# Tuning a nanobody against a Nocardioides DUF2695 protein

The target, a DUF2695 domain-containing protein from Nocardioides: MVEPSESECLLCFLRRAVAGDGCAHTWEHVLRFREARVPRAVGLEQRLLGVGARCDCTVLERGFWPARALWQRDLDTDELTEPTPWPGCAGVGATSARPCAHWVRRTRWDVPSGW

The starting binder, a 126-residue nanobody: QVQLQESGGGLVQAGGSLRLSCAASGNISGIFRYGWYRQAPGKERELVASINKKGNTDYADSVKGRFTISRDNAKNTVYLQMNSLKPEDTAVYYCAASNSRIRFGGKYAERDYRYWGQGTQVTVSS

Structure prediction before any mutation:
Amino acid sequence: MVEPSESECLLCFLRRAVAGDGCAHTWEHVLRFREARVPRAVGLEQRLLGVGARCDCTVLERGFWPARALWQRDLDTDELTEPTPWPGCAGVGATSARPCAHWVRRTRWDVPSGW
Amino acid sequence: QVQLQESGGGLVQAGGSLRLSCAASGNISGIFRYGWYRQAPGKERELVASINKKGNTDYADSVKGRFTISRDNAKNTVYLQMNSLKPEDTAVYYCAASNSRIRFGGKYAERDYRYWGQGTQVTVSS
């Protein structure tokens, strides 16, 4: 069972947790993070619904992507992809539910800045 | 603005073949990737196949070996050759196009496909 680290942001945690333990299409990993790191963030799931997420895996699939500086161009396909290996979490405060500097919110038409 | 028009749908017996066409027009120079999606009654829309400007293709597991996506740049047309059709292939098939070069988590997001055709019905009888 994957557990959040003390300075790890929600999104870096979810990346590890979904990759390691999968997604049951619930908020299981989000709630584990909330209970361990930010128990007073009672609006967390509601904010995640606001970015289009419906479960643990859709937070990343629909809500966020890597900051612009991290994207890599695959020379064979000419696609932009996340870095491999992932550079890890940039760190957040002990009571923060915000993404670290490695993530930005997705929008339909442009690259968003921040949360 | 980009317009996509599908053609080639119809009724076919199981085991048969069909070729769908998607003609693209308008400001198409920025399109990086085309995709074919399908939606059966009562089901979520799913990716069937995609092709990018470099000719790289992806296929859903359920159609690998039976379907082939291709493009003719001179005609601005994308094709889906569907062989060995099964009743479960029955769906409305949509052509979609995206300017996005992004593949995140190994996937192209459906929401990144900005342009969609009206769809063409494919019905496979047993």

The binder's CDR3 loop pairs its backbone with target L80, beside the target's acidic D78 and E79, and covers a hydrophobic patch around target W65 and W71. CDR1 and CDR2 meet the target between T77 and E79.

Numbering runs sequentially along each chain, rather than by an antibody scheme. All structures and effects here are computed predictions, plausible but untested by experiment. Each mutant is built on the best design so far, called the reference.

## CDR3 and its neighboring loops

Q: Imagine a binder that differs from the start only by R101F. How would its affinity compare?

A: Lower affinity is predicted. Phenylalanine keeps the backbone pairing and rests against target L80 and W115, but gives up arginine's salt bridge and hydrogen bond to target D78. The added packing apparently cannot replace those polar contacts.

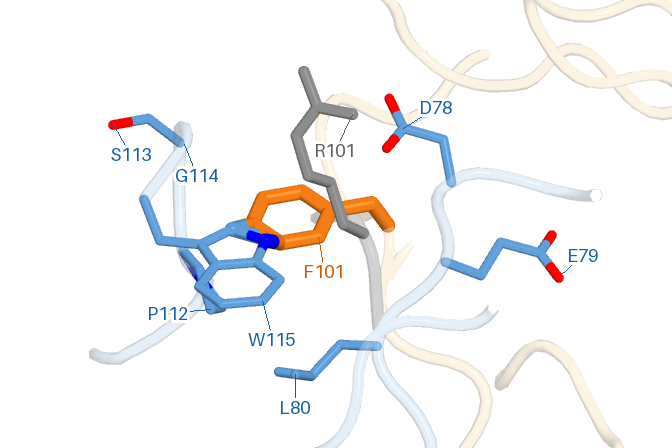
R101F near target D78, L80 and W115, with the old side chain gray, the new one orange and target residues blue. The close-ups each come from a single predicted structure, whose polar contacts are dashed; some don't hold up in repeat predictions, and the text doesn't count them.

Q: Is N99E worth making?

A: Not for binding, where little change is expected. Asparagine has no lasting target contact, and glutamate only grazes target S113. The starting design remains the reference.

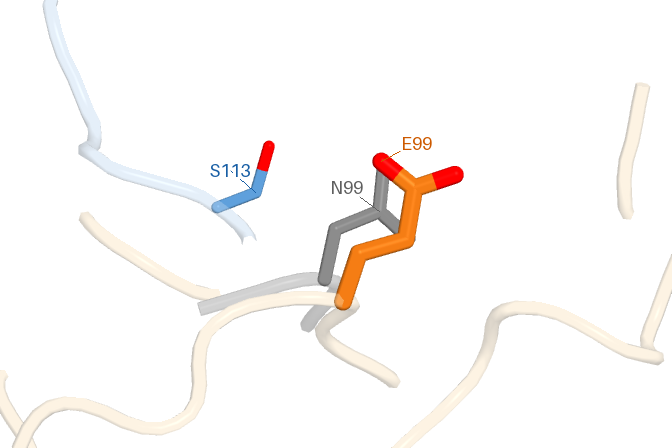
N99E beside target S113.

Q: Does F32L+N56S+I102M improve the fit?

A: No, predicted binding worsens. Methionine keeps isoleucine's hydrophobic partners and adds target P112. However, binder position 32 lets go of target D78 and E79, and position 56 of target T77. Those losses may outweigh the gain.

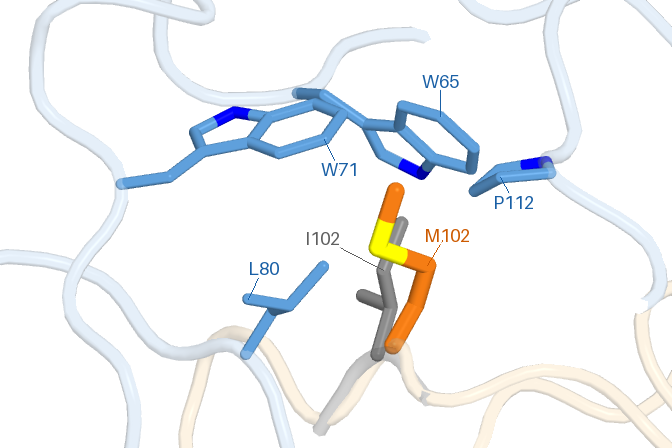
I102M among target W65, W71, L80 and P112.

## Facing the target's charged residues

Q: Does R111Y push affinity up or down?

A: Up, in the prediction. The binder's arginine hydrogen-bonds to the backbone of target R62 but sits near the like charge of target R106. Tyrosine lies against target R62 and R108, with a backbone hydrogen bond to the latter. Less repulsion and new packing plausibly both help. This mutant becomes the reference.

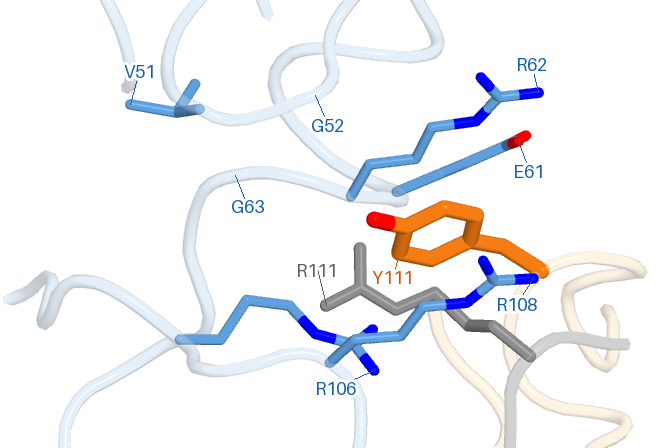
R111Y with target R62, R106 and R108.

Q: Quick question: does N52W+Y108S+Y111D bind better?

A: No, it is predicted to bind worse. Serine loses tyrosine's hydrogen bond and packing with target E79, which the new tryptophan only brushes. Aspartate abandons target R62 and R108. Removing two aromatic rings may be the cost, though no mutation is isolated.

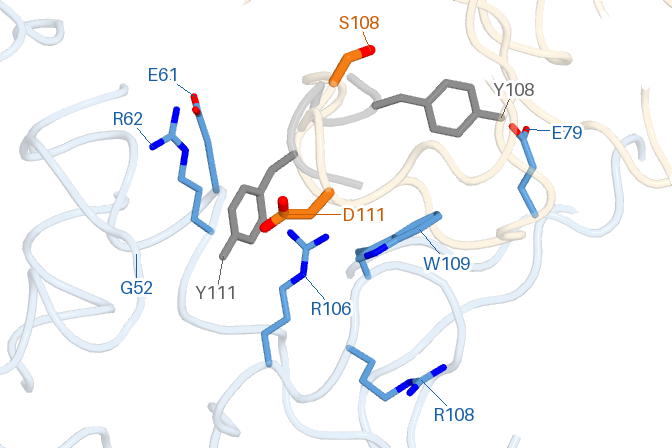
Y111D and Y108S with target R62, E79, R106 and R108.

Q: What outcome should we expect from G105P?

A: Binding is likely to be severely impaired. Glycine's backbone hydrogen bond to target E82 disappears, and neighboring binder F104 leaves target P66 and W103. Proline has no amide hydrogen and restricts the backbone, which could explain both losses.

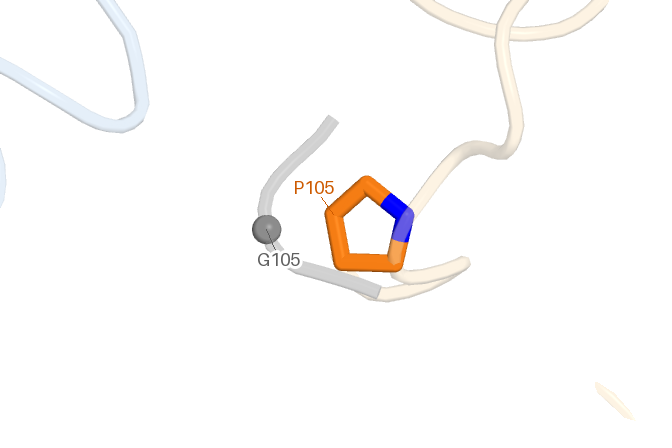
G105P, with the old binder laid onto the new pose.

## The hydrophobic patch and its flanks

Q: Suppose the reference changes only by N99E+I102V. How does its affinity compare?

A: It is predicted to be higher, and both mutations carry forward. Binder position 99 stays off the target, while valine keeps target W65, W71 and P112 but loses L80. These contacts do not explain the gain.

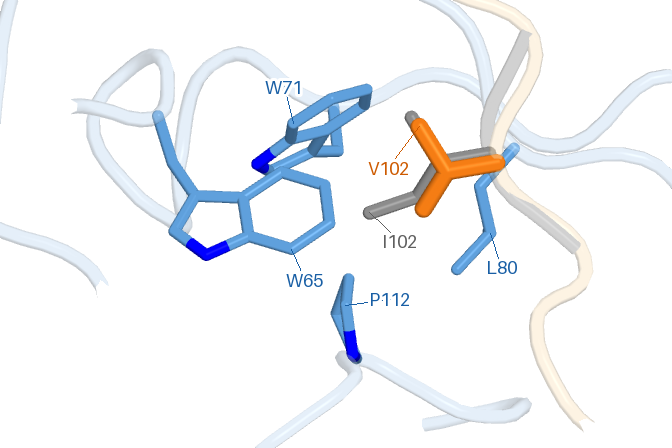
I102V among target W65, W71, L80 and P112.

Q: How about S98T+V102F+Y108F: worth it?

A: Probably, yes. A binding gain is predicted, making this the reference. Binder F102 keeps valine's partners and adds target P66, L80, T81 and E82. Binder F108 still leans on target E79 without tyrosine's hydrogen bond, and position 98 makes no steady contact either way.

Elsewhere, binder R33 gains a salt bridge to target E79, while binder R101 loses its bridge to target D78. Fuller coverage of the patch is a tempting explanation, but the three mutations arrive together.

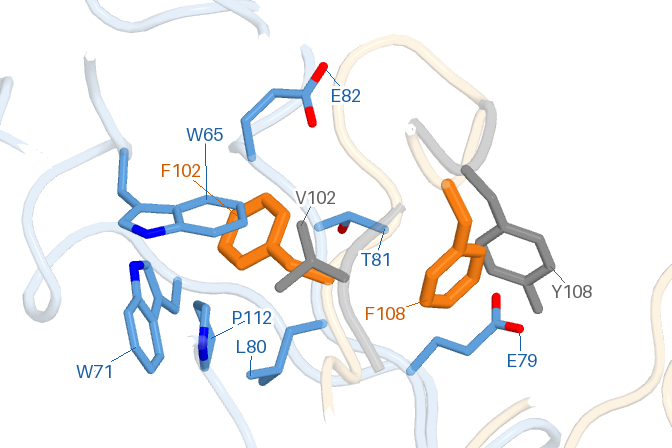
V102F and Y108F with target W65, W71, E79, L80 and P112.

Q: Does F108H+Y111D+Y113F improve complementarity?

A: No, modelled binding worsens sharply. Histidine adds a hydrogen bond to target E79, and binder position 113 loses a faint touch on target W109. Aspartate forms a salt bridge with target R62 but forfeits tyrosine's packing on target R62 and R108. Both mutants containing Y111D fare worse, suggesting that opposite charge is a poor substitute for the ring.

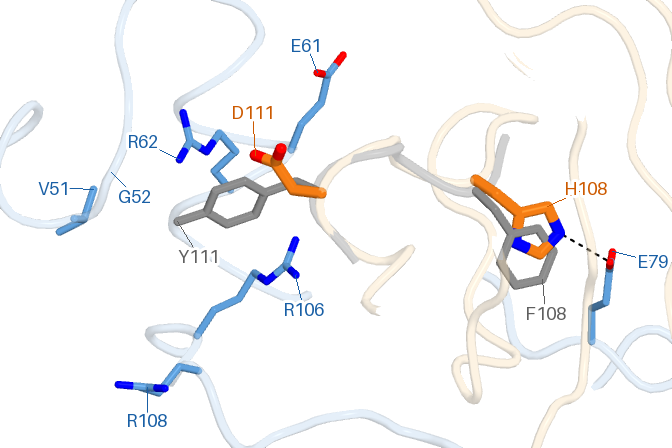
Y111D and F108H with target R62, E79 and R108.

Q: Which way does N52Y+F104Y+Y111Q move affinity?

A: Far down, by prediction. In the reference, binder N52 hydrogen-bonds to target T77 and E79, while binder F104 and Y111 supply aromatic packing. The mutant cannot be placed reliably on the target, so its contacts offer no explanation.

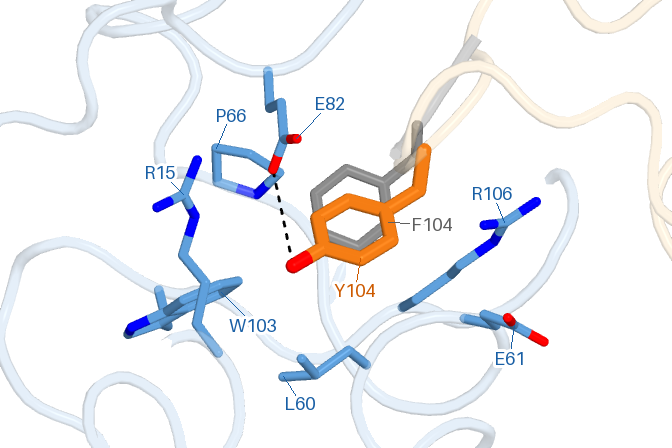
F104Y with target L60, P66, E82 and W103.

## The charged side chains of CDR3

Q: Quickly, does R101E+D112L+R114L strengthen binding?

A: No, it is expected to bind much worse, and its modelled position is too uncertain to read. Judging from the reference, glutamate would bring negative charge near target D78, D112L would remove a salt bridge to target R106, and R114L would alter the contact with target W109. Any of these could contribute.

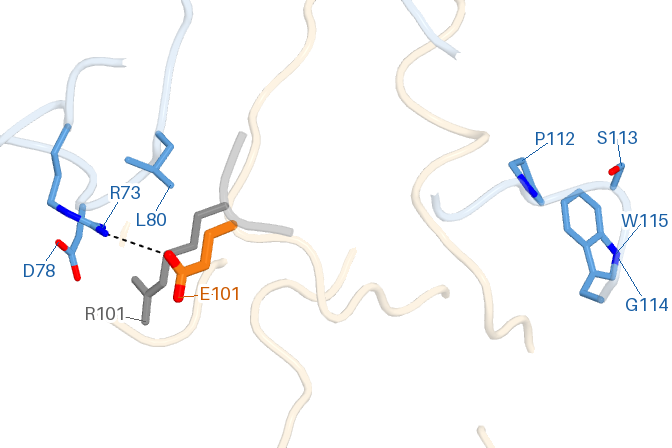
R101E with target R73, D78, S113 and W115.

Q: What is the expected outcome of R114G?

A: Binding is likely to fall far below the reference. Arginine rests on target W109, which glycine cannot reach, and binder Y111 also loses its backbone hydrogen bond to target R108. Arginine often stacks well on tryptophan, and glycine may additionally loosen the loop.

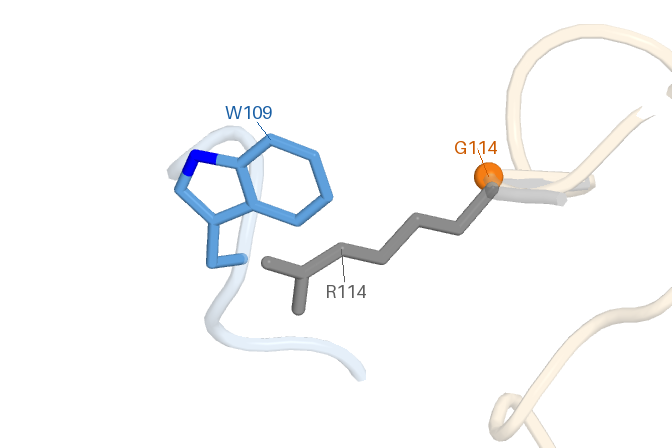
R114G beside target W109.

## The middle of CDR3

Q: Picture the reference with just G105S. How would affinity compare?

A: It is predicted to be roughly unchanged, so glycine stays. Serine preserves the backbone hydrogen bond to target E82, although binder F104 slips off target L60. Set beside the proline result, this suggests that the backbone matters more here than having no side chain.

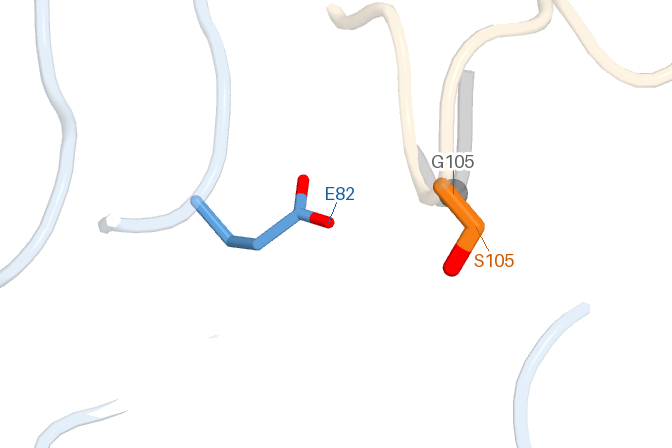
G105S beside target E82.

Q: Would F102P be worthwhile?

A: Probably not; binding is predicted to fall steeply. Proline retains target W65, W71 and L80 but loses P66, T81, E82 and P112. Binder R101 also loses its hydrogen bonds to target P112 and S113. Since the similarly small valine is tolerated earlier, backbone distortion may matter alongside the lost packing.

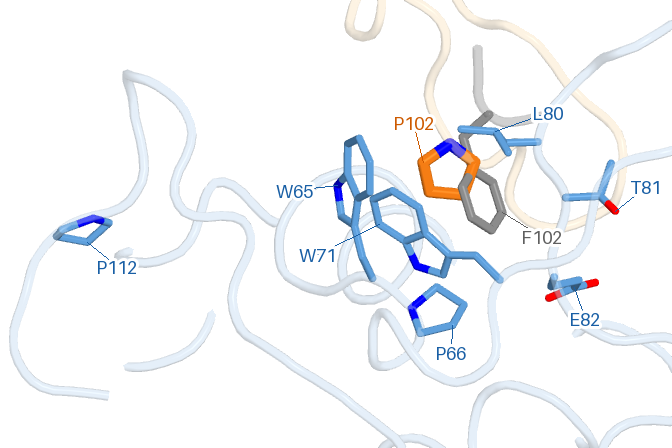
F102P with target W65, P66, W71, L80 and P112.

Q: Does F104Y alone improve the interface?

A: No, predicted binding is about the same, and phenylalanine stays. Tyrosine holds on to target P66, E82 and W103, though not L60. This points to N52Y, Y111Q or the combination as the source of the earlier triple mutant's drop.

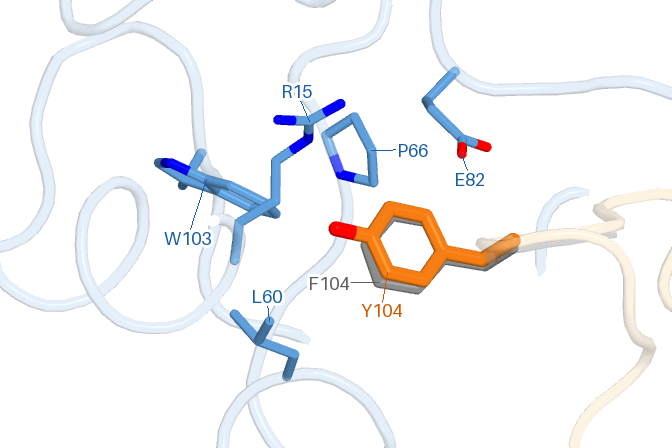
F104Y among target L60, P66, E82 and W103.

## Around target E79

Q: Would you expect F32R+F108K+A109H to raise or lower affinity?

A: Lower it, by a large predicted margin. Both phenylalanines sit against target E79, whereas arginine and lysine scarcely reach it. Histidine keeps alanine's contact with target E61. The new positive charges form no salt bridges, so the mutant seems to surrender packing for little return.

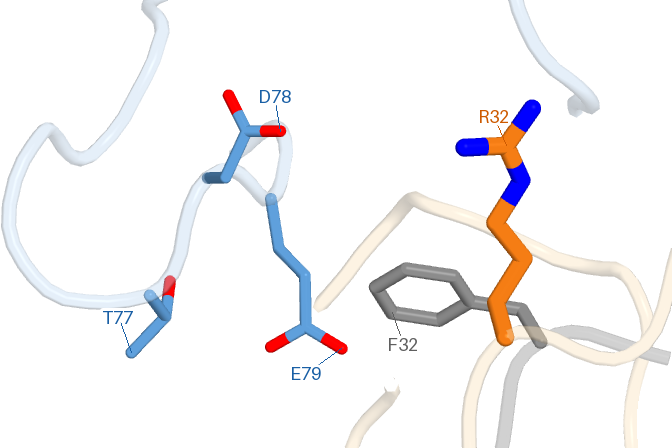
F32R with target T77, D78 and E79.

## What this target wants

The best design carries S98T+N99E+I102F+Y108F+R111Y. It is predicted to bind far better than the start, with a confidently modelled interface.

Its sequence: QVQLQESGGGLVQAGGSLRLSCAASGNISGIFRYGWYRQAPGKERELVASINKKGNTDYADSVKGRFTISRDNAKNTVYLQMNSLKPEDTAVYYCAATESRFRFGGKFAEYDYRYWGQGTQVTVSS

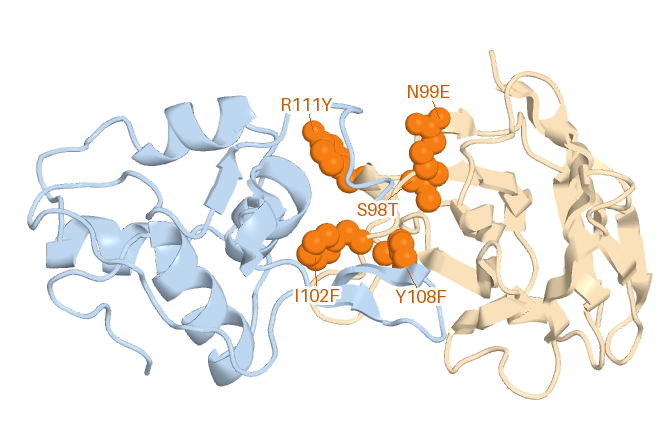
The final complex, with the target pale blue, the binder pale orange and side chains that differ from the start as orange spheres.

The predictions favor a CDR3 that pairs its backbone with target L80 and covers the hydrophobic patch, using phenylalanine at binder position 102 and phenylalanine or tyrosine at 104. They favor tyrosine at 111, facing the target's arginines, and arginine at binder positions 101 and 114. Glycine or serine suits 105.

Aromatic rings at binder positions 32 and 108 appear to suit target E79, although that evidence comes only from combined mutations. The predictions argue against proline at binder positions 102 or 105, glycine at 114, and trading a well-packed ring for a charge merely because the target carries the opposite one.